# Mutating a minibinder against an ArnR1-like winged helix-turn-helix protein

The target is an ArnR1-like winged helix-turn-helix domain-containing protein from a Desulfurococcaceae archaeon.

Target sequence: MSISTRKARELLSVLGQEFTVSDVVSKAKLSQSTARKYVNELMKKGFIVEKDGKYTVTDKGLFLLEGVSVFGKRVEENYSYIFTSENGSPIPLKVDSIEKLYIAVKYGLVPENIFRLHVERGYLTSWLSSQLGATQLARRLLGVKSLSEAVEVLEEYIDL

Starting binder: MPEAYIDKLKDIYIQYVKSKTPEEKKKYGKRLEKAIKKLFKDFLLENREYLEKEGFKFDKFFK

The two are predicted to dock like this:
Amino acid sequence: MSISTRKARELLSVLGQEFTVSDVVSKAKLSQSTARKYVNELMKKGFIVEKDGKYTVTDKGLFLLEGVSVFGKRVEENYSYIFTSENGSPIPLKVDSIEKLYIAVKYGLVPENIFRLHVERGYLTSWLSSQLGATQLARRLLGVKSLSEAVEVLEEYIDL
Amino acid sequence: MPEAYIDKLKDIYIQYVKSKTPEEKKKYGKRLEKAIKKLFKDFLLENREYLEKEGFKFDKFFK
């Protein structure tokens, strides 16, 4: 049975970016046999890699950890992200957080063509990286082709 | 009493992510869902004029 994304997020959020099996035993309060099973499952899913008896979190695992860190962050109003329509007019939705971005995408508050343009031009992804520290999310969004795909990425990112 | 002091969205989310028992996950999951619904409603209402101009049907989302 493979580890769920939710369980992986739970474990990594307790363990951090670098750890040993001993850290899993002590920090996650597991038996050694269970700790080794979870470490093996995390490796099979690509969340961690082993080097010299230590485990470090991959980009796939950092995506989950970043989501925990970014959730609840708000930027100052003057640094909120503003989508612009095709003619350059601002859409008056002030996106100050990952939660508001999710709402805007999930419920279609921003047209799909506008969302895609802002990703393709690097506007949204640059804002995510510079203002929220959401570098892993920005990377993943570069590959999406639709609002539906963006919703899936965001739901994985913040566990909704 | 502890629930009243951790109403901030971030605090609820952290409790949800780090929940160790099914009871805690259910408790904090419900609180998280409630907080997200409130944020959703507040965000829509803040932007009501624009959204109605663009055809958003508020009556379908609020009772």
């Amino acid at each position: 049975m493979s580890i769920s994304t939710r369980k992986a997020r739970e474990l990594l959020s307790v363990l951090g970016q670098e750890f040993t099996v001993s850290d899993v035993v002590s920090k996650a309060k597991l038996s050694q046999s269970t700790a080794r099973k979870y470490v093996n499952e995390l490796m099979k899913k690509g969340f961690i890699v082993e080097k010299d008896g230590k485990y470090t979190v991959t980009d796939k695992g950092l995506f989950l950890l970043e989501g925990v860190s970014v959730f609840g962050k708000r930027v100052e109003e003057n640094y909120s992200y503003i989508f612009t329509s095709e003619n350059g007019s601002p859409i008056p939705l002030k996106v100050d957080s990952i939660e508001k971005l999710y709402i805007a995408v999930k419920y279609g508050l921003v047209p799909e063509n506008i969302f895609r343009l802002h990703v393709e031009r690097g506007y949204l992804t640059s804002w995510l990286s510079s203002q929220l520290g959401a570098t892993q999310l920005a990377r993943r969004l570069l590959g999406v082709k639709s609002l539906s795909e963006a919703v899936e990425v965001l739901e994985e990112y913040i566990d909704l | 009493m502890p629930e009243a002091y951790i109403d901030k969205l971030k605090d609820i989310y952290i409790q949800y992510v780090k929940s160790k028992t099914p009871e805690e996950k259910k408790k904090y999951g419900k609180r998280l869902e409630k907080a997200i619904k409130k944020l959703f409603k507040d965000f829509l209402l803040e932007n009501r004029e624009y959204l109605e101009k663009e055809g958003f049907k508020f009556d379908k989302f609020f009772k």

All structures and outcomes here are computed predictions, not laboratory measurements.

## Step 1: I to F at position 36

After this mutation in the binder's second helix, does predicted binding go down?

Result: No, it goes up. I36 touches only target F71, whereas F36 lies against target E99, Y102, I103 and L160. The larger ring probably fills this mostly hydrophobic site better, although binder K25 loses its salt bridge to target E10. This variant becomes the baseline, the best design so far, on which further mutations are made.

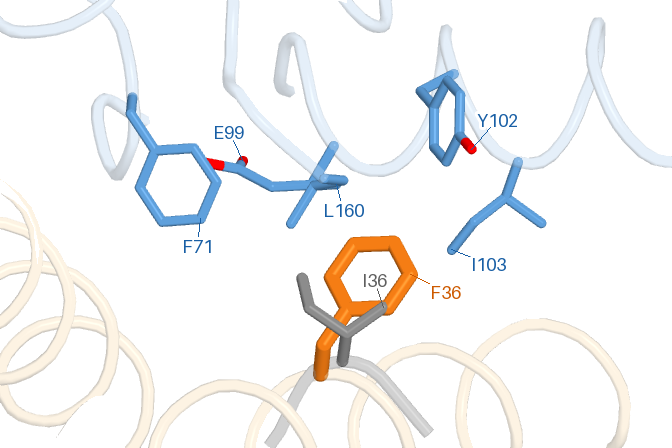
Position 36 changes from I (old, gray) to F (new, orange) among target F71, E99, Y102, I103 and L160 (blue). In every panel, a dashed line is a polar contact in that particular model; the discussion ignores those that don't recur across predictions.

## Step 2: Y to W at position 13, F to Y at 43, L to I at 44

What happens to binding when the binder carries these mutations?

Result: Predicted binding deteriorates sharply, so the baseline stays. No reliable bound structure emerges. In the baseline, binder Y13 rests on target V68, F71 and I158, while binder F43 and L44 make hydrophobic contacts along helix 2. Any of the three mutations could be responsible.

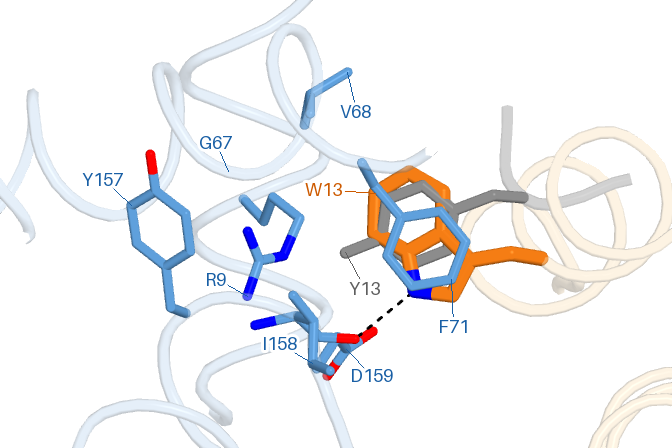
Y to W at position 13, near target V68, F71 and I158.

## Step 3: Y to F at position 13, Y to R at 16, F to P at 61

Good idea or bad idea for binding?

Result: Bad idea; predicted binding drops and the baseline stands. Lacking a hydroxyl, binder F13 keeps target V68 and F71 but loses the hydrogen bond to the target's I158 backbone. Binder R16 gains a salt bridge to target D159, but trades a hydrogen bond with target R6 for likely charge repulsion. Binder P61 gives up the contact with target Y107.

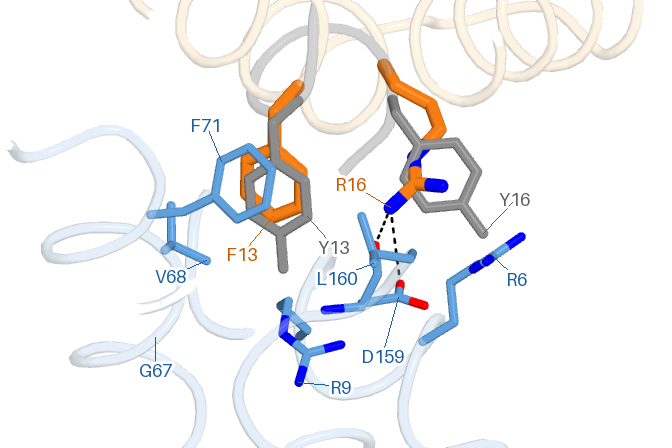
Y to F at position 13 and Y to R at 16, with target R6, V68, F71 and D159.

## Step 4: I to M at position 6, I to V at 12, A to L at 35

After these mutations, does predicted binding go down?

Result: No, it rises, and all three enter the baseline. In binder helix 1, I6 has no lasting target contact, but the longer M6 reaches target G72 and R74, while binder K10 leaves G72. Binder positions 12 and 35 remain off the interface. M6 offers a plausible explanation, though indirect effects of the other two are possible.

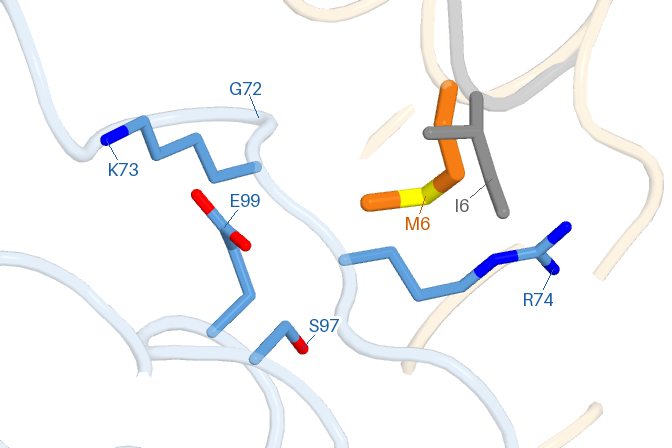
I to M at position 6, beside target G72 and R74.

## Step 5: M to Q at position 1, F to E at 43

What happens to binding with this pair?

Result: It is predicted to deteriorate greatly, with no dependable docking, and the pair is dropped. Binder M1 contacts target R74 through a backbone hydrogen bond, while binder F43 sits against target K100 and I103. Placing a carboxylate in that largely nonpolar site is the likelier problem, even with a lysine nearby.

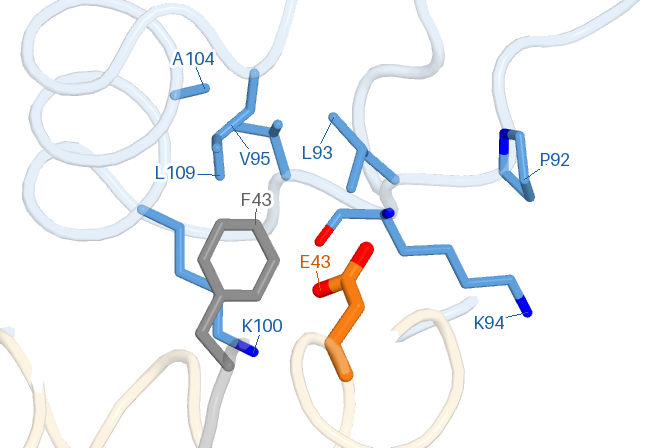
F to E at position 43, overlaid on the earlier design's pose, near target L93, K100 and L109.

## Step 6: P to Q at position 2, Y to L at 13

Are these a good or a bad idea for binding?

Result: Bad; predicted affinity falls steeply, and the baseline is unchanged. The binder's placement becomes uncertain. Binder P2 only grazes target R74, so suspicion falls on binder L13, which has neither a ring to cover target V68 and F71 nor a side-chain hydrogen-bond donor.

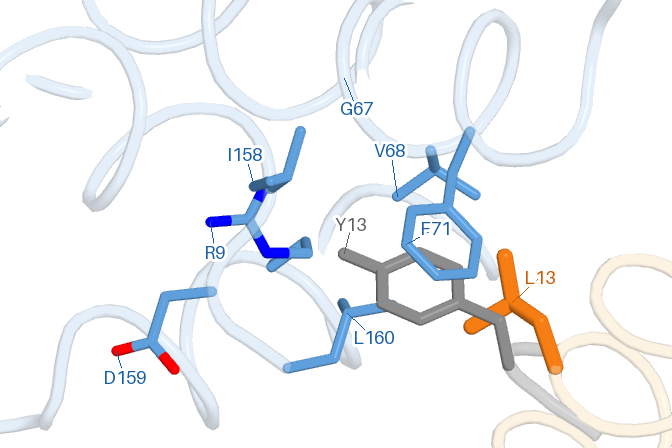
Y to L at position 13, facing target V68, F71 and I158.

## Step 7: Y to K at position 13, K to F at 37, F to M at 43

With these mutations, does predicted binding go down?

Result: Yes, a long way, and none is carried forward. Binder K13 still hydrogen-bonds to the target's I158 backbone and touches target F71 and D159, but loses V68. Binder K10 also loses its hydrogen bonds to the backbone of target V68, S69 and F71. Binder M43 adds target L109, and position 37 has no stable contact either way. The hydrogen bond at 13 may be insufficient without a ring.

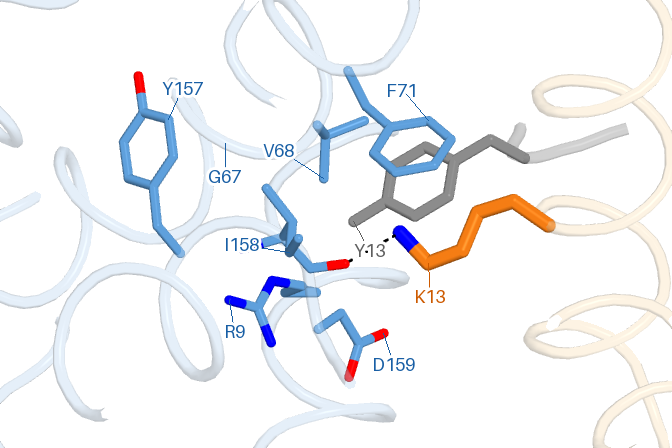
Y to K at position 13, with target V68, F71, I158 and D159.

## Step 8: E to Y at position 46, L to H at 51

What happens to binding when the binder carries both?

Result: Binding probably deteriorates severely, so the baseline remains. No trustworthy complex is predicted. Binder E46 only brushes target K100, while binder L51 meets target L109. A polar histidine may suit that leucine pairing poorly, but the bulk of Y46 could also matter.

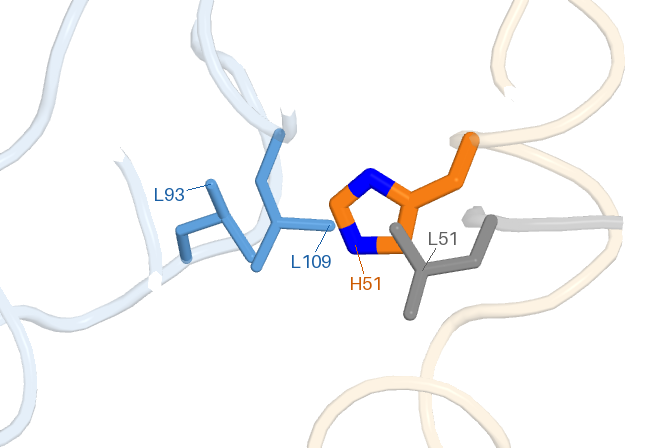
L to H at position 51, near target L93 and L109.

## Step 9: L to I at position 39, N to F at 47, Y to L at 50

Good idea or bad idea for binding?

Result: Bad idea; predicted binding drops heavily and the set is discarded. The variant finds no convincing position on the target. In the baseline, binder L39 touches target E99, and binder N47 and Y50 cover the target's I91–L93 loop. The replacements are all hydrophobic, which suggests that shape matters here too.

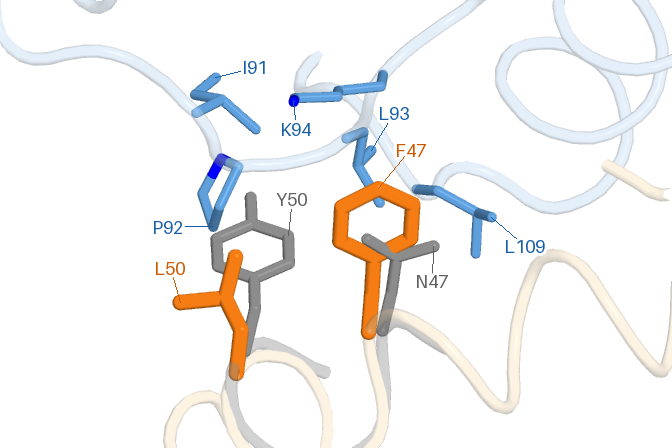
Y to L at position 50 and N to F at 47, overlaid on the earlier design's pose, beside target I91, P92 and L93.

## Step 10: K to R at position 25, F to M at 43, F to V at 58

After these mutations, does predicted binding go down?

Result: No, it goes up, giving a new baseline. Flexible binder M43 keeps target K100 and I103 and adds L109, so it seems an unlikely culprit in step 7. Binder position 25 moves from skimming target E10 to lying against target R6, despite the like charge, and position 58 stays out of contact. Binder Y16 gains target D159 and binder F36 gains target F71, while binder K10 loses two hydrogen bonds. No single mutation can take the credit.

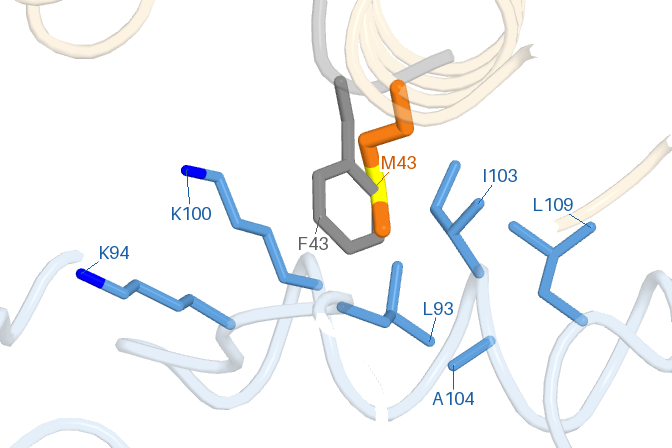
F to M at position 43, among target K100, I103 and L109.

## Step 11: Y to L at position 16, V to L at 17, F to Y at 36

What happens to binding with this combination?

Result: Binding probably deteriorates, and the baseline is kept. Binder L16 touches target R6 but loses the hydrogen bonds of Y16 to target R6 and D159. Binder Y13 also loses its bond to target I158, and binder L17 adds target R9. Binder Y36 has the same neighbors as F36, though its hydroxyl may be costly to bury.

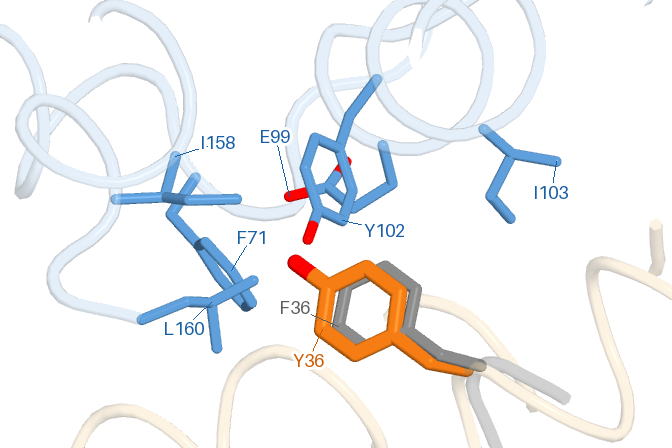
F to Y at position 36, with target F71, E99, Y102, I103 and L160.

## Step 12: D to A at position 42, F to Y at 61

Is this pair a good or a bad idea for binding?

Result: Good; predicted affinity rises, and both join the baseline. Neither binder position holds a target contact before or after, and binder L9 and L44 lose contacts, so the interface does not explain the gain. Alanine may stabilize helix 2, since it favors helices more than aspartate does.

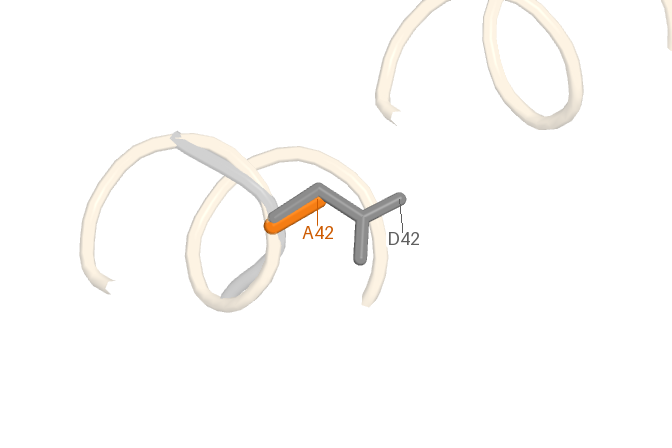
D to A at position 42, with no target residue close enough to draw.

## Step 13: L to I at position 32, L to I at 39, F to D at 40

After these mutations, does predicted binding go down?

Result: Yes, drastically, and the baseline stays. No credible bound arrangement remains. In the baseline, binder L32 grazes target L160, binder L39 meets target E99, K100 and I103, and binder F40 covers target I103, Y107 and L109. Putting a small, charged aspartate on that last hydrophobic patch is probably the most disruptive change.

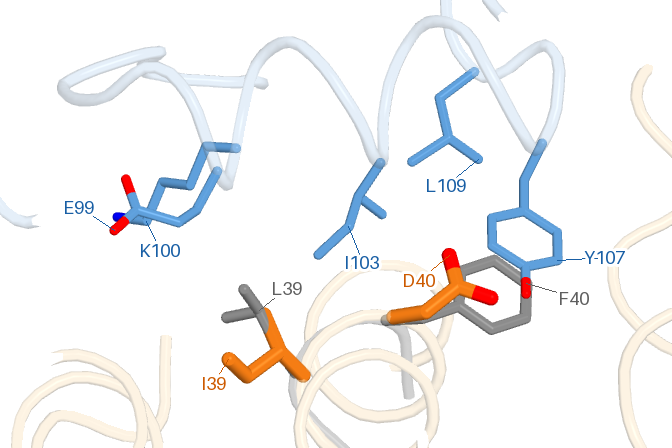
F to D at position 40 and L to I at 39, near target K100, I103, Y107 and L109.

## Step 14: M to I at position 6

What happens to binding with this single mutation?

Result: Binding probably stays level, and the baseline retains M6. Binder I6 keeps target R74 and K100 but loses E99, which binder L9 picks up. Either hydrophobic side chain seems adequate here, which weakens the case for M6 alone explaining step 4.

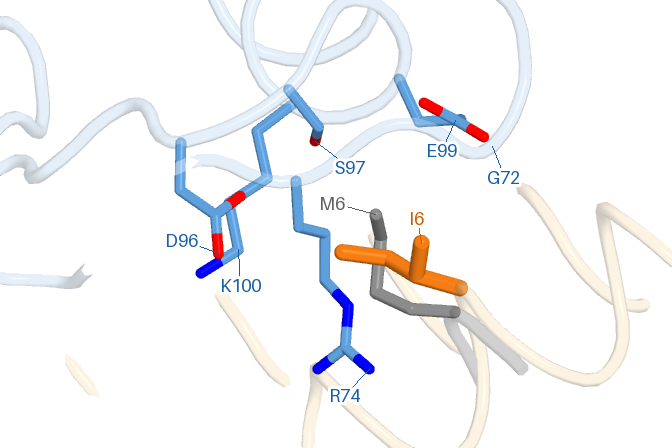
M to I at position 6, with target R74, E99 and K100.

## Step 15: F to V at position 56

Good idea or bad idea for binding?

Result: Bad idea; predicted binding drops, so F56 stays. From a binder loop, F56 reaches target L109, whereas valine has no lasting contact and is apparently too short. As the only mutation, it shows that this peripheral position matters in the predictions.

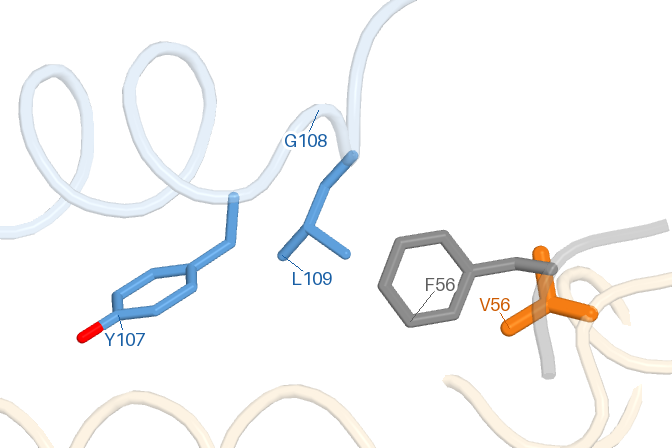
F to V at position 56, near target Y107, G108 and L109.

## Step 16: Y to W at position 13, F to L at 36, L to I at 39

After these mutations, does predicted binding go down?

Result: Yes, it goes down, and the baseline holds. Binder W13 preserves the contacts of Y13, including the hydrogen bond, so it need not be the cause in step 2. Binder L36 loses target F71 and only skims E99, Y102, I103 and L160, while binder I39 loses target E99. An underfilled site at 36 would agree with step 1.

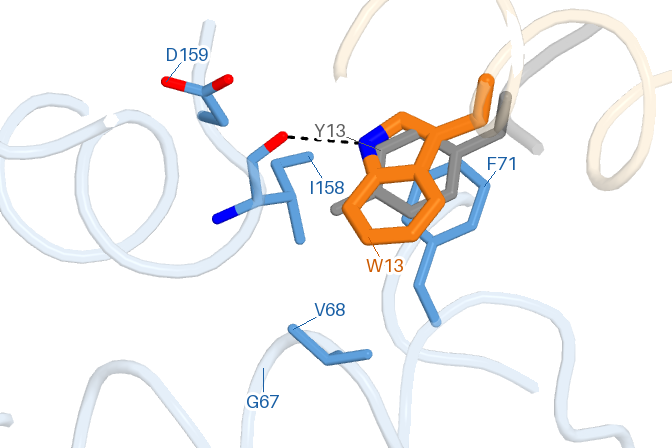
Y to W at position 13, against target V68, F71 and I158.

## The final design

The best design is the baseline from step 12, carrying the mutations of steps 1, 4, 10 and 12. It is predicted to bind far better than the starting binder, with a confidently modelled interface.

Final binder: MPEAYMDKLKDVYIQYVKSKTPEERKKYGKRLEKLFKKLFKAMLLENREYLEKEGFKVDKYFK

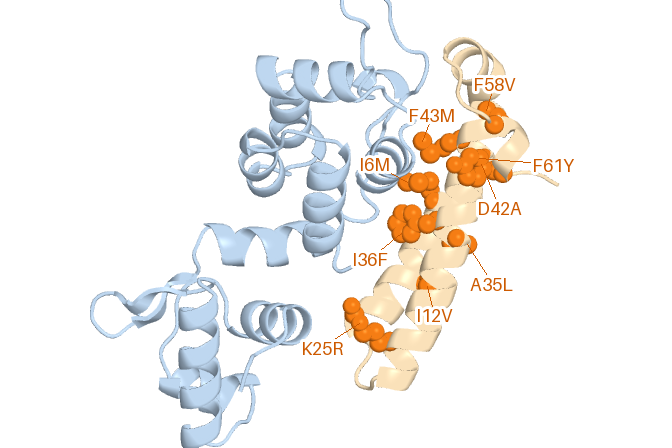
The final complex, with the target pale blue, the binder pale orange and side chains that differ from the start as orange spheres.

## What this target wants from a binder

The predictions favor a hydrophobic face on binder helix 2. Position 36 does best with F, set among target F71, E99, Y102, I103 and L160. Binder L39, F40 and M43 surround target I103, binder N47 and Y50 cover the target's I91–L93 loop, and binder L51 and F56 meet target L109.

On helix 1, they favor an aromatic hydrogen-bond donor at position 13, preferably Y, covering target V68 and F71 and bonding to the I158 backbone. Binder Y16 links to target R6 and D159, and position 6 accepts M or I.

They disfavor smaller side chains at binder positions 36 and 56. With less certainty, because these mutations come in groups, they also disfavor acids at 40 or 43, histidine at 51, reshaping 47 and 50, and losing the ring or donor at 13.